# Fitting a nanobody to the antirestriction protein ArdA

How do you grip a surface that is both greasy and acidic? This site on ArdA, an antirestriction protein from Bacillota, mixes aromatic rings and a leucine with carboxylates and exposed backbone. A binder has to cover the nonpolar parts while replacing the hydrogen bonds that the polar parts would otherwise make with water.

The target sequence: MRIYIANIGKYNEGELVGAWFTPPVDYDEMTERIGLNDRYEEYAIHDYELPFEIDEYTPIEEVNRLCAIVEDLPEDIQDELSELLCCFSSIEDIRVIKRNPINKVKNG

The starting nanobody, 116 residues long: QLQLVESGGGLVQAGGSLRLSCTASGSIGNAGWFRQGPGKEREFVAYIGSLGRSTYYADSVKGRFTISRDNAKNTLYLQMNSLKSEDTAVYYCAAQAEGEDVSAVWGKGTRVTVSS

Backbone model:
């Protein structure tokens, strides 16, 4: 699981600046790597490799939380995640599945 | 070092269409198109993620321009429709090579002139 975080202020100055991060994303690491500071405060998620959909401006803390839910799922459920999300409206519904007896049986 | 070569620029009438190509010497990571109009600073036009699924556009081109990529050909495209005189610029492609995290390499540009 990875997200590409872009420095929007640099885009506005005609420069392509951004980097890939593995959640959980550390805010201090992010700011240092892509040059965020008081002058360049704006950032956005401009690419991702996730088993679920997110928006450009999804909070980093939300991405970190959702990735933690996914990593705590049984491996066989992670492999079926796109199909399970087709049957449920959100990753939060997958959390409900995690608490089922099936999840306990698959926890190997 | 990754090398980028733009092509497809030229003279076109306002309201017309043009397709730009950017051919790379190797695999392209995250990439985009930028442009510099006469007497202006370089500005962002469009961005595309390494898998081709995420795209973003400057407000001035939304709905008129489409960025795409063909990773098998190491090629980036910009389809420009409903062109306006203010779209006149040198268009540059920029890309991060795979494994490059922060800064991009740039092509030498291709000129687009939109006549009214």
């Amino acid at each position: 699981m990875r997200i590409y975080i872009a420095n929007i202020g640099k885009y506005n100055e005609g420069e392509l600046v951004g980097a890939w991060f593995t959640p959980p994303v550390d805010y201090d690491e992010m700011t240092e790597r892509i040059g965020l500071n008081d002058r360049y405060e704006e950032y956005a998620i401009h690419d991702y490799e996730l088993p679920f959909e997110i928006d450009e401006y999804t909070p980093i803390e939300e991405v970190n939380r959702l990735c933690a839910i996914v990593e705590d799922l049984p491996e066989d459920i992670q492999d079926e995640l796109s199909e399970l999300l087709c049957c449920f409206s959100s990753i939060e519904d997958i959390r409900v599945i995690k608490r089922n007896p099936i999840n306990k049986v698959k926890n190997g | 070092q990754l090398q980028l070569v733009e092509s497809g620029g030229g003279l076109v009438q306002a309201g017309g269409s043009l397709r730009l190509s950017c051919t790379a010497s190797g695999s392209i990571g995250n990439a985009g198109w930028f442009r510099q109009g006469p007497g202006k600073e370089r500005e962002f036009v469009a961005y595309i993620g390494s898998l081709g699924r995420s795209t973003y556009y400057a407000d001035s081109v939304k709905g008129r321009f489409t960025i795409s990529r063909d990773n098998a050909k190491n090629t980036l495209y910009l389809q420009m429709n409903s062109l306006k005189s203010e779209d006149t610029a040198v268009y540059y492609c920029a890309a991060q090579a795979e494994g490059e995290d922060v800064s991009a390499v740039w092509g030498k540009g291709t000129r687009v002139t939109v006549s009214s």

Residues are numbered sequentially along each chain, with no antibody numbering scheme. All structures and binding outcomes here are computed, and none has been measured. Each mutant is built from and compared with the best design so far, called the reference.

## 1. Tyr47 to Trp, Leu51 to His

Problem: How do these substitutions affect the bound state?

Solution: Its predicted stability is about the same, so the starting design remains the reference. Trp47 still lies against target Tyr11, Leu16 and His46, but loses tyrosine's contact with target Tyr4 and its hydrogen bond to the His46 backbone. His51, like leucine, only grazes the target. Binder Tyr56 trades a backbone bond to target Ile45 for contact with Ile8.

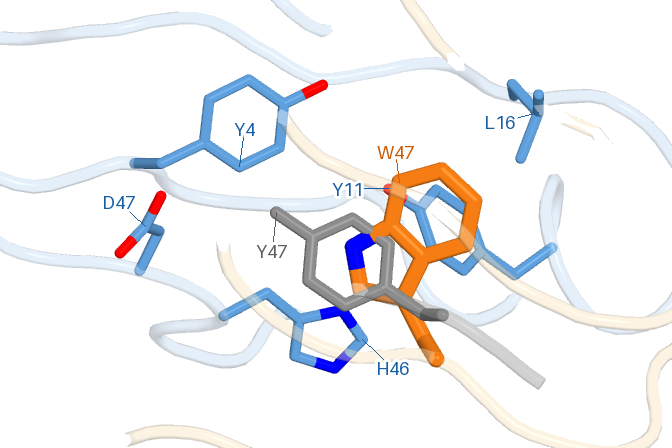
Binder Tyr47 (gray) to Trp (orange), with target Tyr4, Tyr11, Leu16 and His46 in blue. Dashes in these pictures mark polar contacts in a single prediction; the discussion ignores those that don't recur across predictions.

## 2. Gly52 to Arg

Problem: What does this substitution mean for binding?

Solution: Predicted binding is enhanced, and this mutant becomes the reference. Glycine has no lasting contact, whereas Arg52 rests against target Asp47 and Tyr48, hydrogen-bonds to them and forms a salt bridge with Glu53. Binder Leu51 also settles against target Trp20 and Glu49 and bonds through its backbone to Asp47, although binder Tyr56 loses its bond to target Ile45. A positive side chain plausibly anchors the loop on this acidic patch.

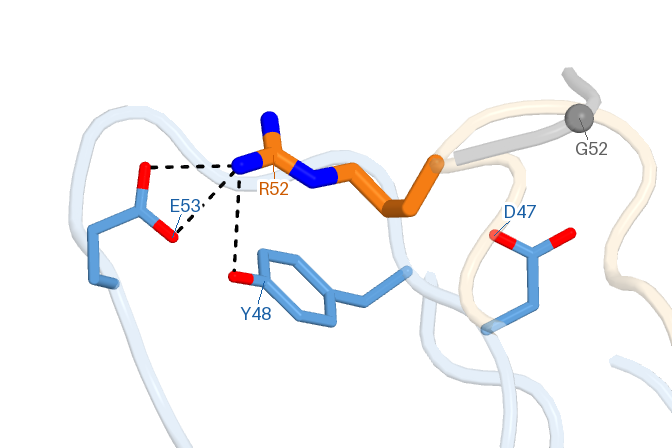
Gly52 to Arg, with the old binder laid onto the new pose, beside target Asp47, Tyr48 and Glu53.

## 3. Gln96 to Val

Problem: Is this mutant a poorer binder than the reference?

Solution: Yes, it is predicted to be poorer. Gln96 lies against target Tyr4 and hydrogen-bonds to it and to the Gly18 backbone. Valine is shorter and has no amide to make those bonds. That is a likely cause, though the mutant cannot be placed reliably on the target.

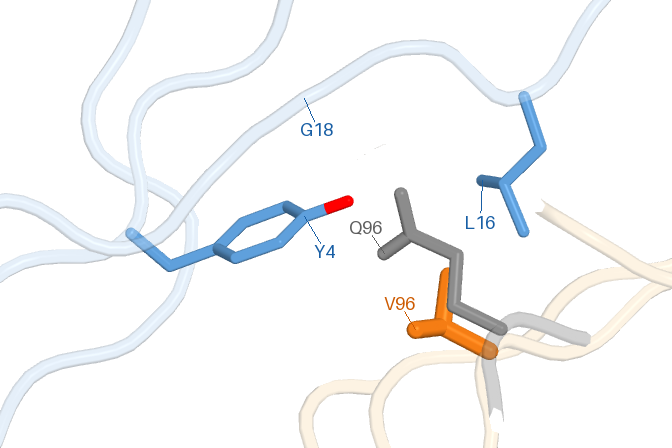
Gln96 to Val, with target Tyr4, Leu16 and Gly18.

## 4. Tyr56 to Asn

Problem: What happens to the bound state?

Solution: It is destabilised in the prediction. Binder Tyr56 leans on target His46 and Glu56. Asparagine replaces that packing with a hydrogen bond to the same glutamate, and binder Tyr47 loses touch with target Tyr4. The ring's broad surface seems to be worth more than the new bond.

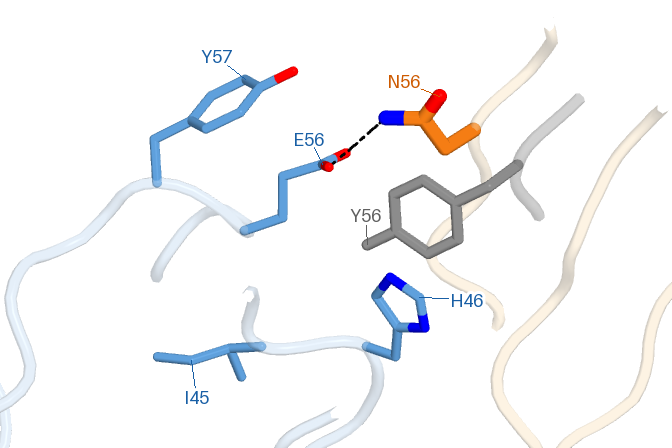
Tyr56 to Asn, with target Ile45, His46, Glu56 and Tyr57.

## 5. Asn30 to Lys

Problem: How would you summarise the effect on binding?

Solution: Predicted binding is greatly reduced. Asn30 sits against target Tyr4, and with lysine no dependable bound arrangement emerges. A long, positive side chain may fit poorly beside this ring, however acidic the wider surface is.

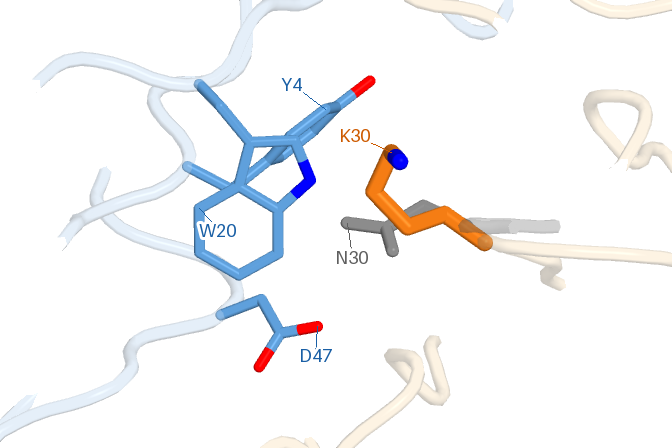
Asn30 to Lys, with target Tyr4, Trp20 and Asp47.

## 6. Leu51 to Val

Problem: Does this mutant bind less well than the reference?

Solution: No, it is predicted to bind better, and Val51 joins Arg52 in the reference. Like leucine, valine nestles against target Trp20 and Glu49 and bonds through its backbone to Asp47. The contacts do not explain the gain, though a compact, beta-branched residue might steady the loop.

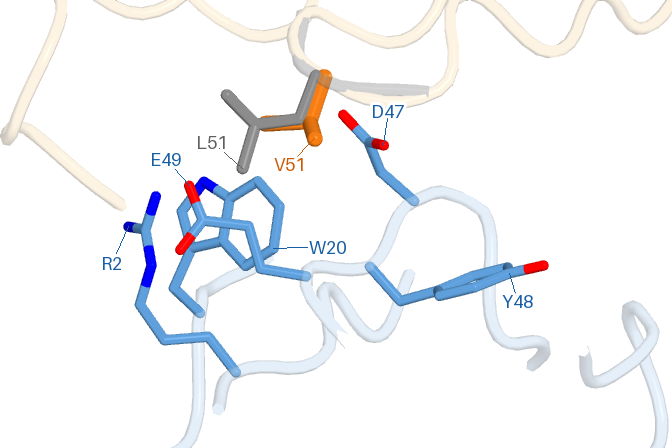
Leu51 to Val, with target Trp20, Asp47 and Glu49.

## 7. Ala31 to Val, Val102 to Ile

Problem: How does the bound state respond to this pair?

Solution: It is computed to be less stable. Binder position 31 only brushes target Leu16 either way. Val102 makes a backbone-to-backbone hydrogen bond with target Gly18, while Ile102 merely skims Leu16, Gly18 and Arg33. The extra bulk buys no firm packing, but neither substitution can be blamed alone.

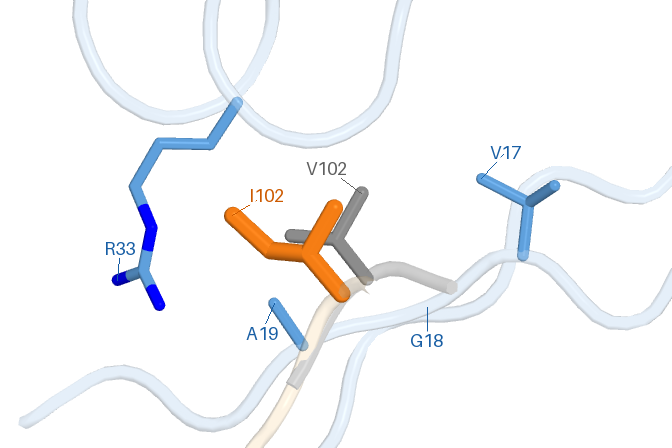
Val102 to Ile, with target Val17, Gly18, Ala19 and Arg33.

## 8. Ala31 to Ile, Tyr56 to Glu

Problem: What is the consequence for binding?

Solution: Binding is expected to fall. Ile31 finds no steady partner. The new glutamate gives up tyrosine's packing against target His46 and Glu56 and puts a negative charge near the latter, while binder Tyr47 loses contact with target Leu16. Repulsion and lost packing are plausible causes, although Ile31 may contribute.

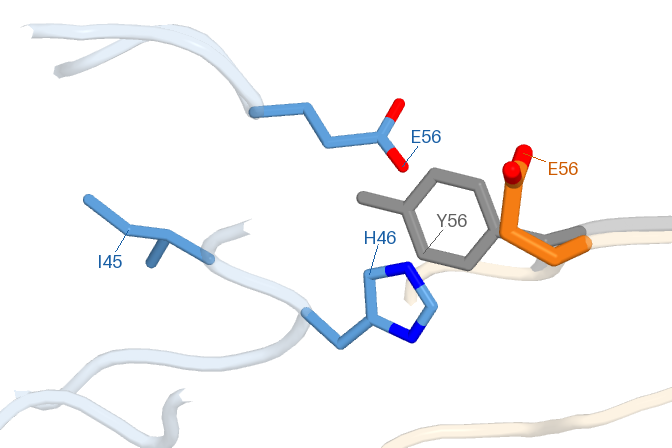
Tyr56 to Glu, with target Ile45, His46 and Glu56.

## 9. Gly49 to Ala

Problem: Is this a weaker binder than the reference?

Solution: No, it is predicted to be roughly equivalent, and Gly49 stays. Alanine turns a glancing contact with target Asp47 into packing. Binder Asn30 and Arg52 also close against that aspartate, and binder Val102 against target Arg33. However, hydrogen bonds from binder Tyr47 to target His46 and from binder Ser50 to the aspartate disappear, perhaps cancelling the gains.

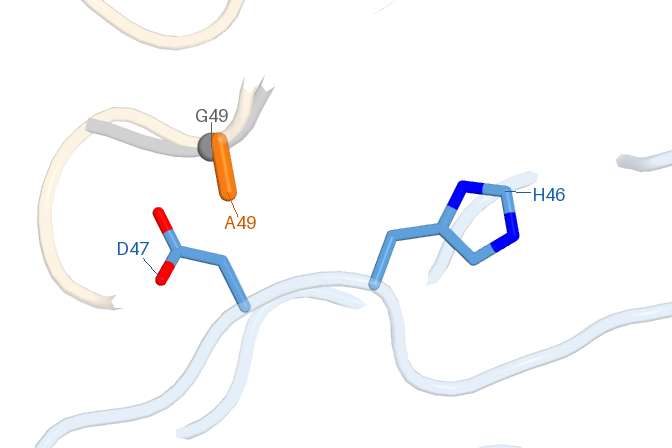
Gly49 to Ala, with target His46 and Asp47.

## 10. Val51 to Ile, Arg52 to Gly

Problem: How would you characterise the impact on the bound state?

Solution: The modelled complex is strongly destabilised, and its geometry becomes uncertain. In the reference, these residues engage target Trp20, Asp47, Tyr48, Glu49 and Glu53. Removing arginine and its salt bridge probably hurts, given mutant 2. Yet the starting design forms a modelled interface with Gly52, so Ile51 may share the responsibility.

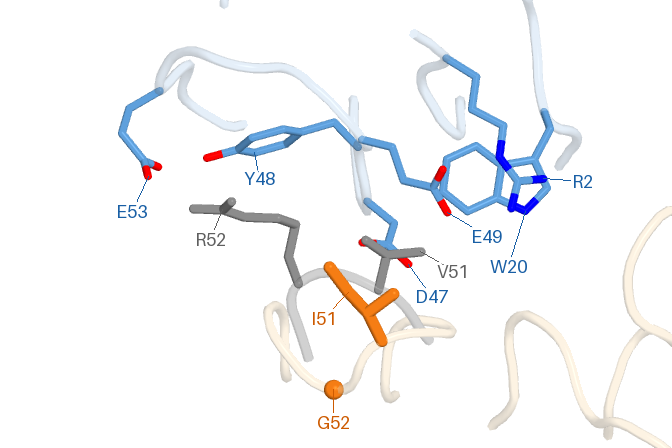
Val51 to Ile and Arg52 to Gly, with target Trp20, Asp47, Tyr48, Glu49 and Glu53.

## 11. Gly32 to Lys

Problem: What does this change do to binding?

Solution: Predicted binding drops sharply. Gly32 makes only faint contact with target Leu16, and the lysine mutant yields no trustworthy structure of the complex. There may be too little room here for a long side chain, or too little water for its charge.

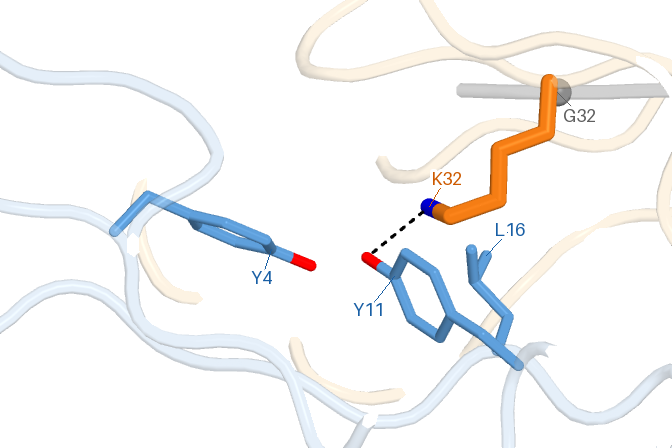
Gly32 to Lys, with target Tyr4, Tyr11 and Leu16.

## 12. Asn30 to Arg

Problem: Is this mutant a poorer binder than the reference?

Solution: Yes, far poorer by prediction. In this reference, Asn30 touches target Tyr4 and hydrogen-bonds to Asp47. Arginine, like lysine before it, leaves the binder without a convincing placement. Together they suggest that long, positive side chains do not suit this spot.

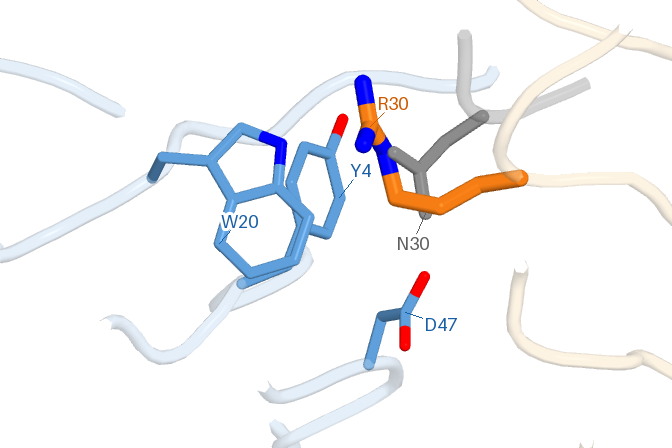
Asn30 to Arg, with target Tyr4, Trp20 and Asp47.

## 13. Asn30 to Glu, Tyr47 to Ser

Problem: How do these substitutions affect the bound state?

Solution: It is predicted to be greatly stabilised, and both enter the reference. Glu30 keeps the contact with target Tyr4, adds Leu16, and exchanges asparagine's hydrogen bond to Asp47 for bonds to Tyr11 and His46. Those side chains can donate hydrogen bonds, which suits a carboxylate.

Ser47 gives up tyrosine's packing against target Tyr4, Tyr11, Leu16 and His46, along with its backbone bond to His46. Elsewhere, binder Gln96 gains contact with target Leu16, and binder Ser50 loses a bond to target Asp47. Removing the ring may make room for glutamate to take over its partners, but neither substitution is tested alone.

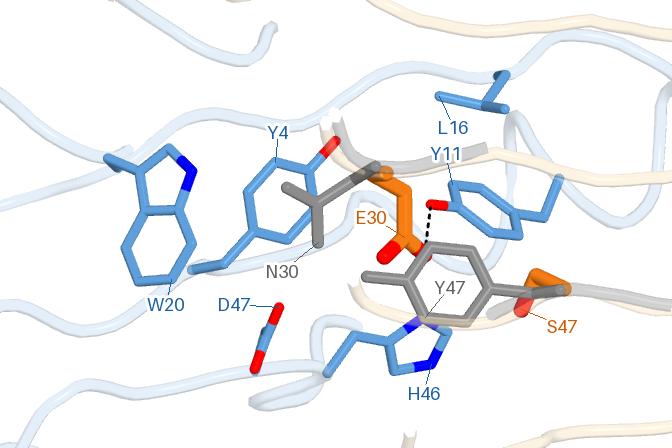
Asn30 to Glu and Tyr47 to Ser, with target Tyr4, Tyr11, Leu16 and His46.

## 14. Glu30 to Phe, Val102 to Gln

Problem: How would you sum up the effect on binding?

Solution: Computed binding is reduced. Phe30 lies against target Tyr4, Leu16 and His46 but cannot reproduce glutamate's hydrogen bonds. Gln102 loses the backbone bond to target Gly18. Binder Gln96 also leaves target Leu16, while binder Val51 gains contact with target Tyr48. Packing alone may be insufficient at position 30, though the paired change leaves this uncertain.

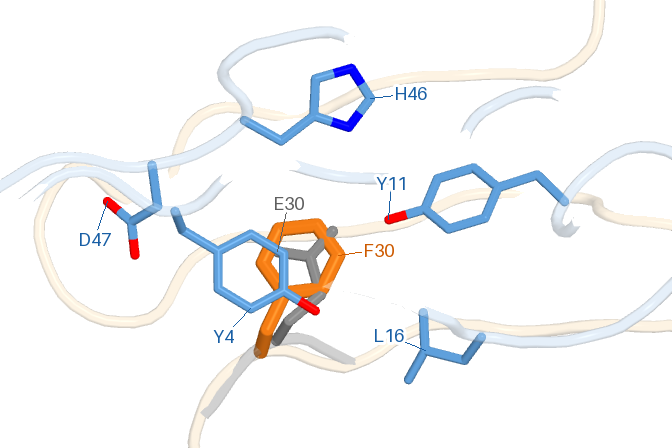
Glu30 to Phe, with target Tyr4, Tyr11, Leu16 and His46.

## 15. Glu98 to Val

Problem: Does this mutant bind more weakly than the reference?

Solution: No, predicted binding is about equal, and Glu98 stays. Glutamate scarcely reaches target Arg2, and valine makes no persistent contact. This position appears too peripheral for its charge to matter much.

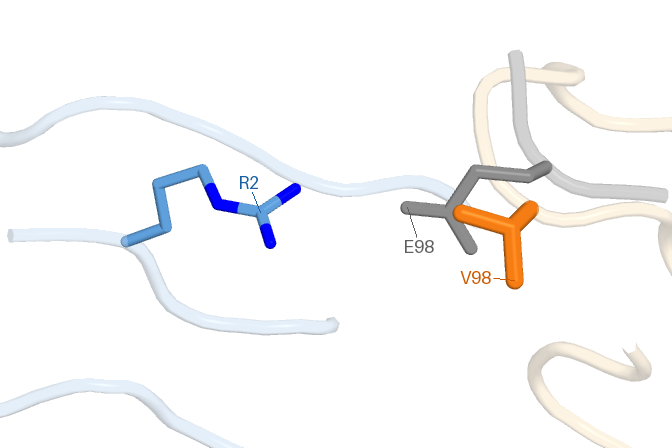
Glu98 to Val, with target Arg2.

## 16. Arg52 to Lys, Val102 to Arg

Problem: What happens to the bound state with this pair?

Solution: Its modelled stability is essentially unaltered, so the reference stands. Lys52 loses the hydrogen bond to target Tyr48 but preserves packing there, the backbone bond to Asp47 and the salt bridge with Glu53. Either positive residue seems to serve. Arg102 loses the bond to target Gly18, suggesting that this loss alone may not explain mutants 7 and 14.

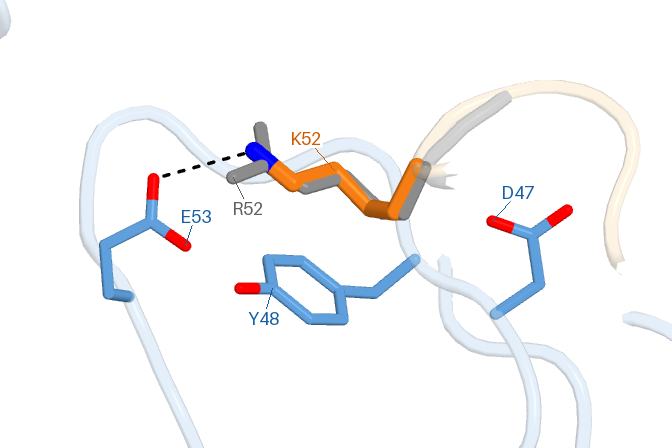
Arg52 to Lys, with target Asp47, Tyr48 and Glu53.

## 17. Gln96 to Arg

Problem: What is the consequence for binding?

Solution: Predicted binding is reduced. Arg96 keeps glutamine's interactions with target Tyr4 and Gly18, and swaps packing against Leu16 for a bond to its backbone. Meanwhile, binder Glu30 gains contact with target Asp47 but loses Leu16 and its hydrogen bonds to Tyr11 and His46. The cost seems to come from disturbing this neighbouring network.

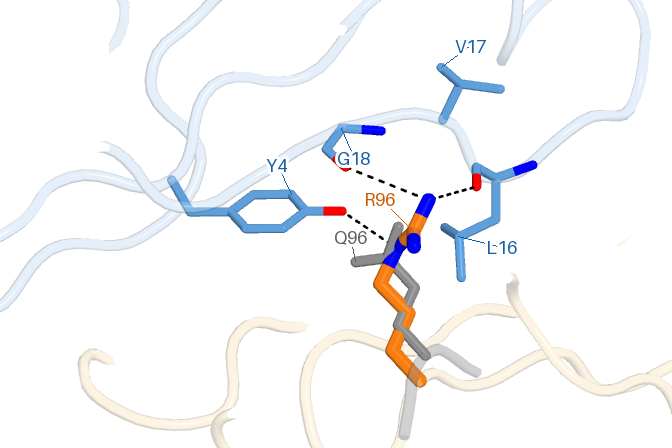
Gln96 to Arg, with target Tyr4, Leu16, Val17 and Gly18.

## What ArdA wants from a binder

The best design is mutant 13, which carries Asn30 to Glu, Tyr47 to Ser, Leu51 to Val and Gly52 to Arg. It is predicted to bind far better than the start, with a confidently modelled interface.

Its sequence: QLQLVESGGGLVQAGGSLRLSCTASGSIGEAGWFRQGPGKEREFVASIGSVRRSTYYADSVKGRFTISRDNAKNTLYLQMNSLKSEDTAVYYCAAQAEGEDVSAVWGKGTRVTVSS

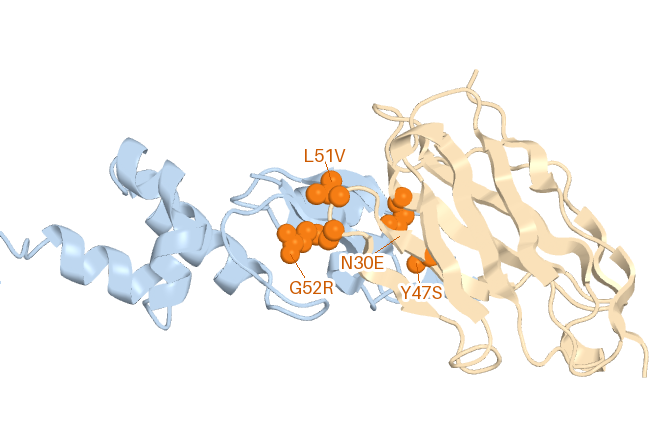
The final complex, with the target pale blue, the binder pale orange and side chains that differ from the start as orange spheres.

The predictions favor glutamate at binder position 30, bonding to target Tyr11 and His46, together with a small serine at binder position 47. Nearby, they favor glutamine at 96, which reaches target Tyr4, Leu16 and Gly18. Along the acidic patch, they prefer compact valine at binder position 51 against target Trp20, a long positive residue at 52 facing target Glu53, and tyrosine's ring at 56 against target His46 and Glu56.

Other modelled contacts remain untested by substitution. Binder Phe34, Phe44 and Ala104 cover the target's Tyr11 and Leu16 region, binder Arg42 bonds to the backbone of target Gly14, and binder Asp101 forms a salt bridge with target Arg33.

The predictions argue against lysine or arginine at binder position 30, lysine at 32, valine or arginine at 96, and trading the ring at 56 for a smaller polar group. Extra bulk at 31 or 102 shows no benefit in the pairs tried. Although the site is acidic, they favor added positive charge only where it meets a target carboxylate, as it does at position 52.